# Side-chain swaps in an antibody Fv against SpoVG

A strand phenylalanine offered an aromatic surface within a largely polar site on the target, septation protein SpoVG. The site also took in arginine-bearing loops and a helical face of charged and hydrophobic residues.

Target sequence: MSFEIKVNRIHRLDPQIRNIKAFADIEISGAILVKGLQVLDGRNGLFVSMPRQKGKDNKWYETVRTMTPEAKDKVMSVVLEAYEAKTSE

Starting Fv: VH: EVQLVQSGAEVKKPGSSVKVSCKASGYIFRFYRLSWVRQAPGQGLEWMGEINLQRGKKYYAQKFQGRVTITADESTSTAYMELSSLRSEDTAVYYCARDVYDEDYFAYWGQGTLVTVSS VL: NFMLTQPHSVSESPGKTVTISCTRSSGSFGDYDVQWYQQRPGSAPTTVIYREEFRSSGVPDRFSGSIDSSSNSASLTISGLKTEDEADYYCQSSDDSTELMVFGGGTKLTVL

Here is the predicted structure of the unmutated complex.
């Protein structure tokens, strides 16, 4: 069975403040809500960062990870399309 | 569902140029970098360069600097690689390949385009 | 610039284990990811391992990747060899500061 991803929420930030452009929450197959994704403006352009948590060693660790390129593409596409849709308003 | 479909095989004379196309579908073209990689007969993979449409940037391997031009047409979702001043050692299969966003590896490859340079 | 060095060929019998090495000339594999690709004759490469250790979708768990920081080398290990594993294998890495991407010279795996 394929799984579906859609944006539950996207909250844009003022782009003049920092490289974080938006926060996003996604739903997986209407059953799992993953909170705390970020739209970032990185060296190679806009991308989507998975939720992370700071460990005791002060390093950041992903709490959610896509395990295939296809899943990563799907998360990125859905979130960036939603981000751009609100931008082009 | 991501597809990269390349133009057909070409036979060229030394000293001429070749332009290979790569039509992308199944994703938002401008969000991903696209690279060109070649493989001479019986030899290994050789990265030629990339285009980053979000940043408007192009990067070329030093070996090809000055001979290769990578361009793209966003309206047709098509990338192009042009190699000039062809020599017999440029005989190879040329691939376009797309990264996985913000990672430096190639998850999707075109079918390859054979370019033969012969007198 | 940096280089990735692989043995030209390796061979091993069905059911056995083979390891293909990839050594990086400068910059640490601890700081830069390594990928492994499989290429059968007449076909485009396909990803086997990305980010040192993760298998791509559909890749059997008998394929594994690892890093040895002390020798600055990466390894692709294939256990339970099958004749279908006969292919060319390439490592690939990059240098984010220069946007340079480099393939190793490739290793021909023969399953005898």
């Amino acid at each position: 069975m394929s799984f579906e991803i859609k944006v539950n929420r996207i909250h844009r930030l003022d782009p003049q403040i920092r490289n974080i452009k938006a926060f996003a929450d996604i739903e997986i197959s209407g059953a799992i809500l993953v909170k705390g994704l970020q739209v970032l403006d990185g060296r190679n352009g806009l991308f989507v960062s998975m939720p992370r948590q700071k460990g005791k060693d002060n390093k950041w660790y992903e709490t959610v990870r896509t395990m295939t390129p296809e899943a990563k593409d799907k998360v990125m596409s859905v979130v960036l399309e939603a981000y751009e849709a609100k931008t082009s308003e | 569902e991501v597809q990269l479909v390349q133009s057909g095989a070409e036979v060229k004379k030394p000293g001429s140029s070749v332009k290979v196309s790569c039509k992308a579908s199944g994703y938002i073209f401008r969000f991903y970098r696209l690279s060109w990689v070649r493989q001479a007969p019986g030899q290994g993979l050789e990265w030629m360069g990339e285009i980053n449409l979000q940043r408007g940037k192009k990067y070329y391997a030093q070996k090809f600097q000055g001979r290769v031009t990578i361009t793209a047409d966003e309206s047709t979702s098509t990338a192009y690689m042009e190699l000039s001043s062809l020599r017999s050692e440029d005989t190879a299969v040329y691939y376009c390949a797309r990264d996985v966003y913000d990672e430096d590896y190639f998850a999707y490859w075109g079918q390859g385009t054979l370019v033969t340079v012969s007198s | 610039n940096f280089m990735l060095t692989q043995p030209h060929s390796v061979s091993e019998s069905p059911g056995k284990t083979v390891t293909i090495s990839c050594t990086r000339s400068s910059g640490s594999f601890g700081d830069y990811d390594v990928q492994w690709y499989q290429q059968r004759p007449g076909s485009a490469p396909t990803t086997v391992i990305y980010r040192e250790e993760f298998r791509s979708s559909g890749v059997p768990d008998r394929f594994s990747g690892s890093i040895d920081s002390s020798s600055n080398s990466a390894s692709l290990t294939i256990s339970g060899l099958k004749t279908e594993d006969e292919a060319d294998y390439y490592c690939q890495s990059s240098d984010d500061s220069t946007e340079l991407m480099v393939f190793g010279g490739g290793t021909k795996l023969t399953v005898l």

All structures were computed, and every binding effect is a prediction, not a measurement. Numbering runs sequentially along each chain. Binder residues are marked heavy or light, and all others belong to the target. Each round was compared with the reference, the best design up to that point.

## 1. Heavy p.Phe31Tyr

In CDR-H1, heavy Phe31 lay against helical Leu80 and Glu84. For the p.Phe31Tyr variant, predicted binding strength grew, and the swap was kept. Tyrosine retained that packing, reached Met76 and hydrogen-bonded to Glu84. A ring tipped with a hydroxyl probably suited this hydrophobic patch with its acidic edge.

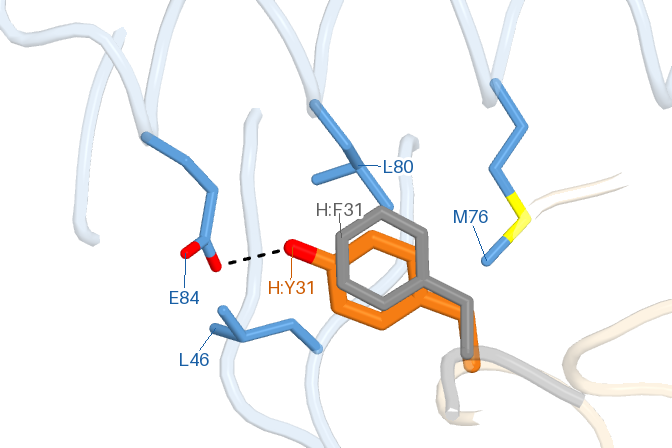
Heavy p.Phe31Tyr near Met76, Leu80 and Glu84, with the old side chain gray, the new one orange and target residues blue. Throughout, dashed lines are the polar contacts of just the one model drawn; the discussion ignores those that don't recur across predictions.

## 2. Heavy p.Tyr31Phe and p.Asp102Gly

Heavy Tyr31 contacted Met76, Leu80 and Glu84, while heavy Asp102 in CDR-H3 touched Phe47 and formed a salt bridge with Lys72. Predicted affinity for the pair was compromised, and the reference stood. The complex could not be modelled reliably. Undoing the earlier gain probably contributed, but the swaps' effects could not be separated.

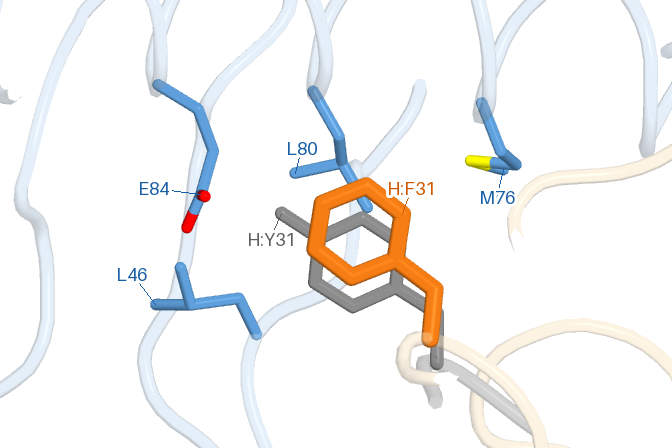
Heavy p.Tyr31Phe near Met76, Leu80 and Glu84.

## 3. Light p.Ser94Tyr

Light Ser94 in CDR-L3 had no consistent target partner. When p.Ser94Tyr was introduced, modelled binding was essentially unchanged, and serine stayed. The ring rested on Arg43 and heavy Glu103 met Lys72, but light Glu99 lost its bridge to Arg43, possibly cancelling any benefit.

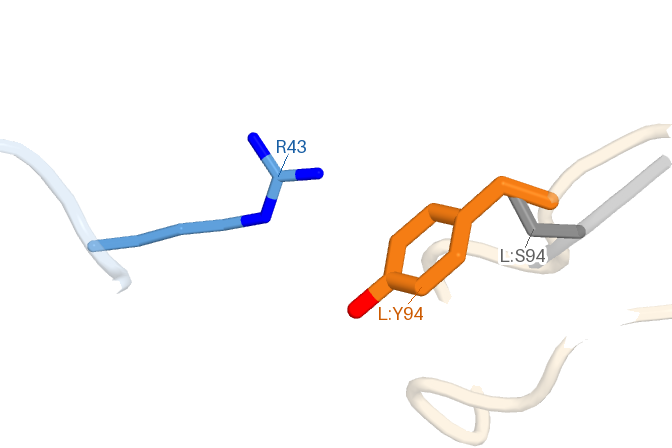
Light p.Ser94Tyr beside Arg43.

## 4. Light p.Asp96Gln

Light Asp96 in CDR-L3 lay against loop residue Arg43 in a salt bridge. Carrying p.Asp96Gln, the binder formed a predicted interaction that about matched the reference, which was retained. Glutamine kept the packing and hydrogen-bonded to Arg43 through its backbone, suggesting that the charge was dispensable.

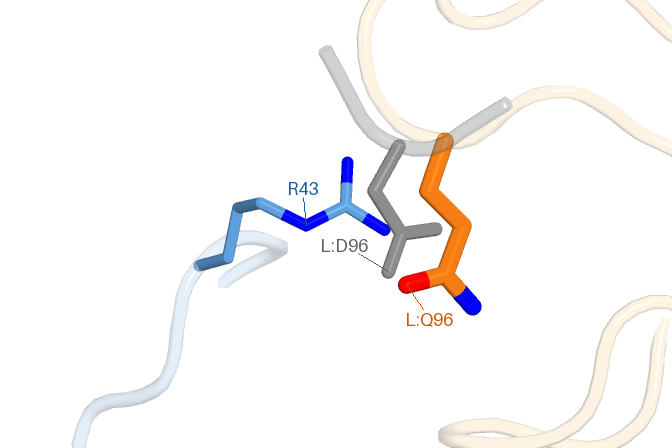
Light p.Asp96Gln beside Arg43.

## 5. Light p.Glu99Tyr

Light Glu99 in CDR-L3 also paired with Arg43. For the p.Glu99Tyr variant, computed binding strength persisted, and the swap was set aside. Tyrosine packed against Arg43 and hydrogen-bonded to it, apparently an even trade for the salt bridge.

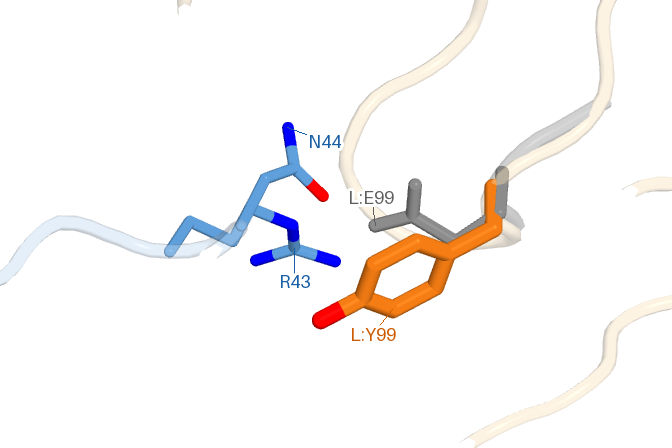
Light p.Glu99Tyr near Arg43 and Asn44.

## 6. Light p.Phe54Glu

Light Phe54 in CDR-L2 leaned on loop residue Arg65. Predicted affinity for p.Phe54Glu was unaltered, and phenylalanine stayed. A salt bridge to Arg65 replaced the ring contact, and the arginine seemed equally suited to either.

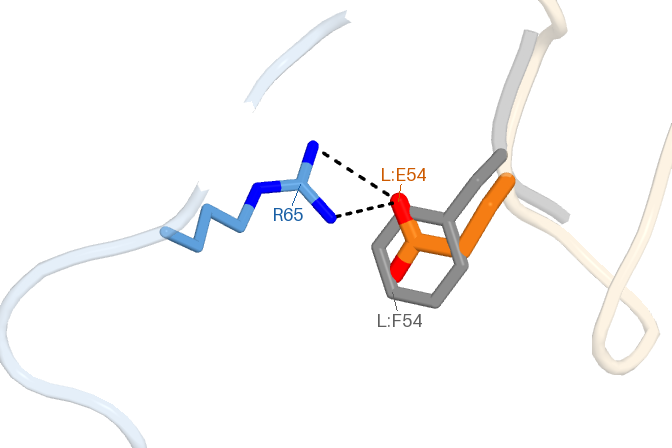
Light p.Phe54Glu beside Arg65.

## 7. Heavy p.Asp102Phe

Heavy Asp102 spanned strand residue Phe47 and helical Lys72. When p.Asp102Phe entered the reference, predicted binding was weakened, and the swap was rejected. No dependable pose emerged, so lost charge pairing and excess bulk remained only possible causes.

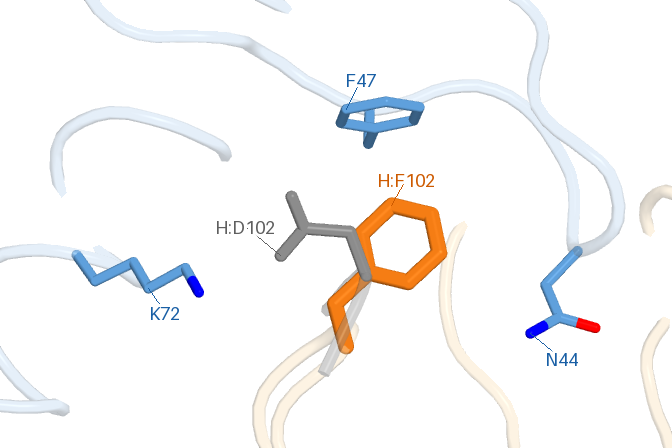
Heavy p.Asp102Phe near Asn44, Phe47 and Lys72.

## 8. Heavy p.Tyr101Pro

Heavy Tyr101 in CDR-H3 rested on Phe47 and Met76. Carrying p.Tyr101Pro, the binder formed a stronger predicted interaction and became the reference. Proline still touched Met76, and its backbone hydrogen-bonded to Lys72. Elsewhere, light Arg51 gained a salt bridge with Glu62. Proline's restricted backbone may have held the loop in a favorable shape.

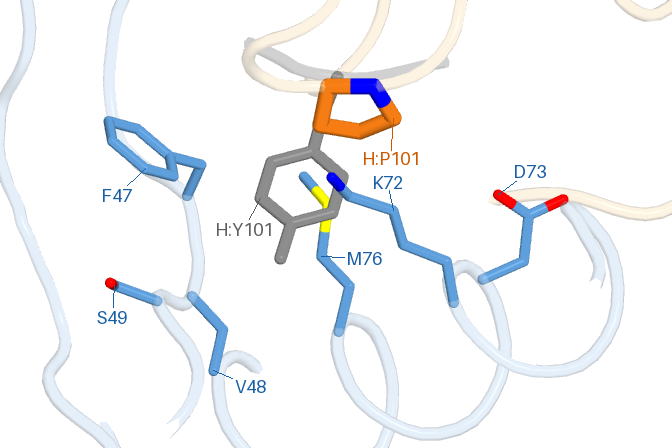
Heavy p.Tyr101Pro near Phe47, Lys72 and Met76.

## 9. Heavy p.Val100Ser and light p.Glu99Asp

Heavy Val100 in CDR-H3 sat against Lys72, and light Glu99 bridged to Arg43. For this double variant, predicted binding strength grew, and both swaps were kept. Serine only grazed Lys72, while aspartate preserved the Arg43 bridge. Heavy Pro101 exchanged its Lys72 hydrogen bond for packing against Asn44 and Phe47, and heavy Asp102 regained a bridge to Lys72 that the preceding model lacked. CDR-H3 may have settled more favorably, although neither swap was tested alone.

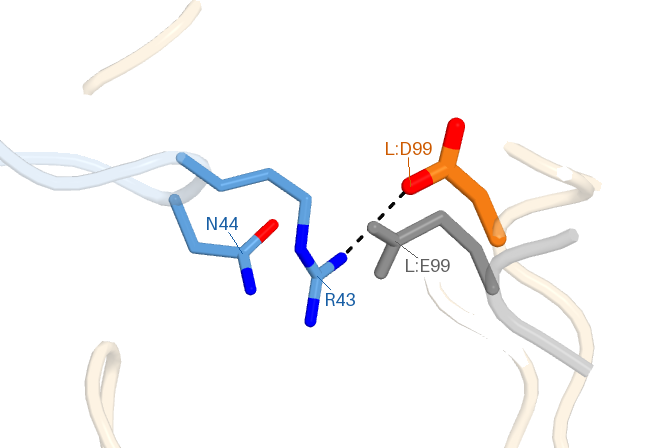
Light p.Glu99Asp near Arg43 and Asn44.

## 10. Heavy p.Tyr31Ser and p.Tyr32Leu, light p.Asp96Glu and p.Asp99Glu

Heavy Tyr31 covered Met76, Leu80 and Glu84, and heavy Tyr32 touched Met76 and hydrogen-bonded to Asp73. Both light aspartates paired with Arg43. Predicted affinity for the combination was severely compromised, and it was discarded. The binder could not be placed with confidence. Stripping the aromatic rings from the helical face was a plausible cause, but no swap was isolated.

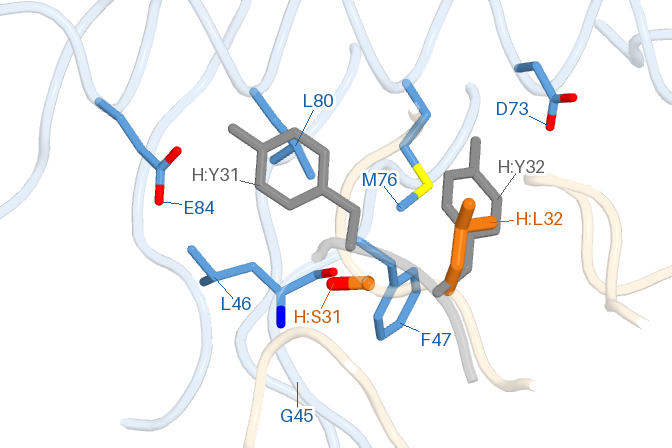
Heavy p.Tyr31Ser and p.Tyr32Leu, laid onto the earlier design's pose, near Asp73, Met76, Leu80 and Glu84.

## 11. Heavy p.Asp104Tyr

Heavy Asp104 in CDR-H3 scarcely reached Arg43. When p.Asp104Tyr was introduced, computed binding was essentially unchanged, and the reference stood. Tyrosine hydrogen-bonded to Asn44, perhaps gaining little over the water it displaced.

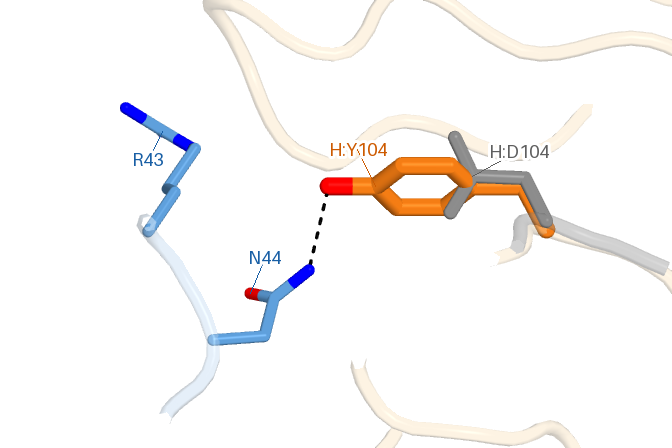
Heavy p.Asp104Tyr near Arg43 and Asn44.

## 12. Heavy p.Asp102Asn

Heavy Asp102 touched Phe47 and paired with Lys72. Carrying p.Asp102Asn, the binder formed a weaker predicted interaction than the reference, so aspartate stayed. Asparagine, similar in size but neutral, kept the Phe47 contact and lost the salt bridge. This pointed to charge, consistent with the glycine and phenylalanine variants.

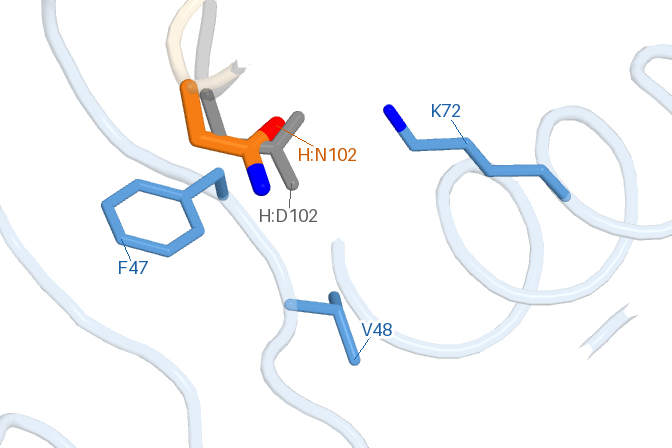
Heavy p.Asp102Asn near Phe47, Val48 and Lys72.

## 13. Light p.Phe54Tyr

Light Phe54 still lay against Arg65. For the p.Phe54Tyr variant, modelled binding strength persisted, and the reference was retained. Tyrosine made the same contact, its hydroxyl apparently adding little.

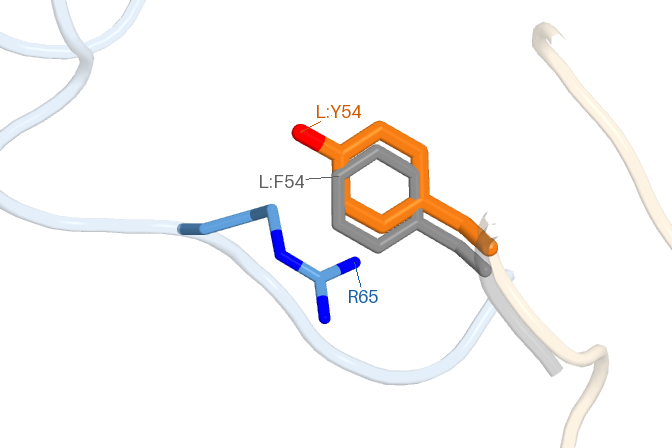
Light p.Phe54Tyr beside Arg65.

## 14. Light p.Phe54Trp

This swap enlarged the ring that light Phe54 presented to Arg65. Predicted affinity for p.Phe54Trp was unaltered, and it was not adopted. Tryptophan also rested on Arg65, suggesting that ring size mattered little here.

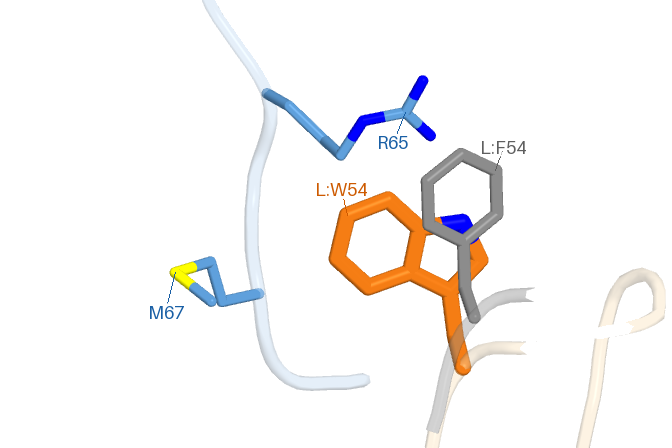
Light p.Phe54Trp near Arg65 and Met67.

## 15. Heavy p.Asp99Ser and p.Asp104Tyr, light p.Phe54Tyr and p.Ser94Tyr

Heavy Asp99 in CDR-H3 and light Ser94 lacked stable target contacts, heavy Asp104 brushed Arg43, and light Phe54 leaned on Arg65. When these swaps were introduced together, predicted binding improved, and all were kept. Heavy Tyr104 hydrogen-bonded to Asn44, light Tyr54 stayed on Arg65, light Tyr94 skimmed Arg43, and heavy Ser99 found no lasting partner.

The contacts did not explain the gain. Each tyrosine swap had been neutral alone, light p.Ser94Tyr in an earlier background, so either an indirect effect of heavy Ser99 or cooperation among the swaps was possible.

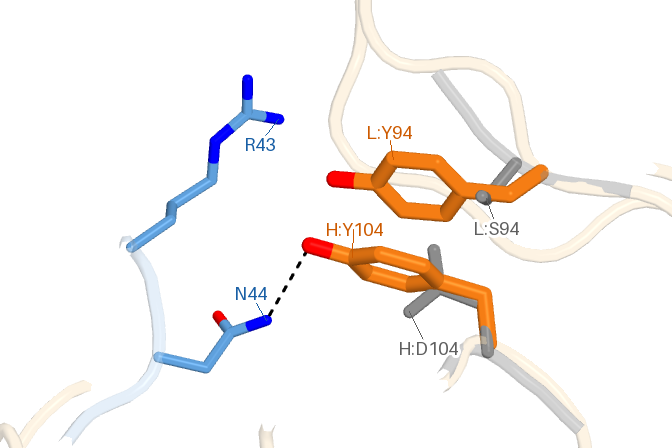
Heavy p.Asp104Tyr and light p.Ser94Tyr near Arg43 and Asn44.

## 16. Heavy p.Tyr104Asn

Heavy Tyr104 hydrogen-bonded to Asn44. Carrying p.Tyr104Asn, the binder formed a predicted interaction that about matched the reference, and tyrosine stayed. Asparagine hardly reached Asn44, and heavy Pro101 lost a backbone hydrogen bond to that residue. These bonds therefore seemed to contribute little.

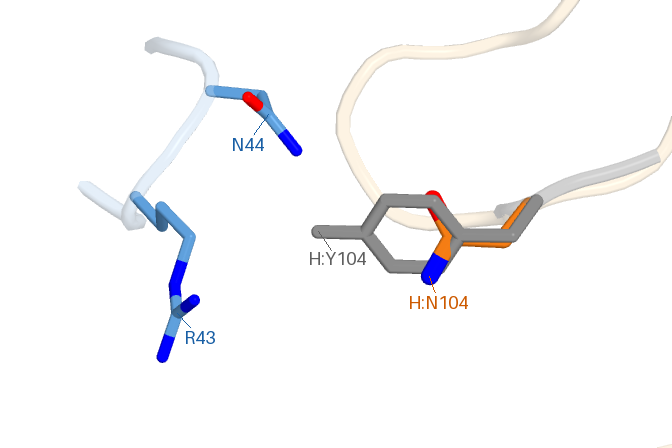
Heavy p.Tyr104Asn near Arg43 and Asn44.

## Final design and target preferences

The round 15 design was the best overall, with a confidently modelled interface and far better predicted binding than the start.

Final Fv: VH: EVQLVQSGAEVKKPGSSVKVSCKASGYIFRYYRLSWVRQAPGQGLEWMGEINLQRGKKYYAQKFQGRVTITADESTSTAYMELSSLRSEDTAVYYCARSSPDEYYFAYWGQGTLVTVSS VL: NFMLTQPHSVSESPGKTVTISCTRSSGSFGDYDVQWYQQRPGSAPTTVIYREEYRSSGVPDRFSGSIDSSSNSASLTISGLKTEDEADYYCQSYDDSTDLMVFGGGTKLTVL

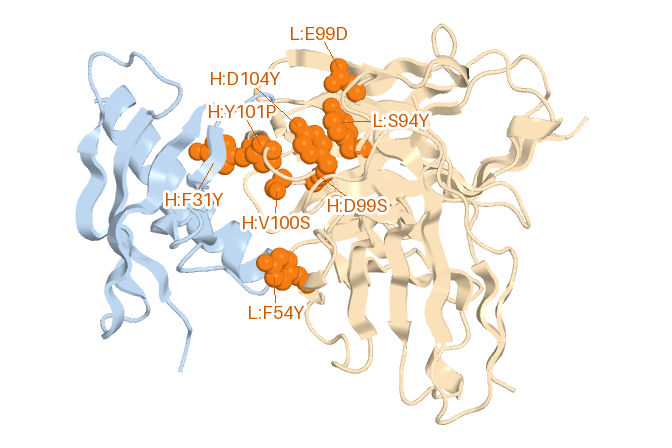
The final complex, with SpoVG pale blue, the Fv pale orange and side chains that differ from the start as orange spheres.

The predictions favored an interface carried by the heavy chain. They preferred tyrosine at heavy 31, against Met76, Leu80 and Glu84, proline at heavy 101, beside Phe47 and Met76, and a negative charge at heavy 102, facing Lys72. Serines at heavy 99 and 100 were supported only in combinations. Heavy Arg30, Arg55 and Arg98 paired with Glu84, Asp41 and Asp73, respectively, but were never varied.

Heavy 104 and the light positions facing Arg43 and Arg65 tolerated varied chemistry, and new contacts from single swaps there brought no predicted gain. The models argued against neutralizing heavy Asp102 and, less conclusively, against removing the aromatic rings at heavy 31 and 32.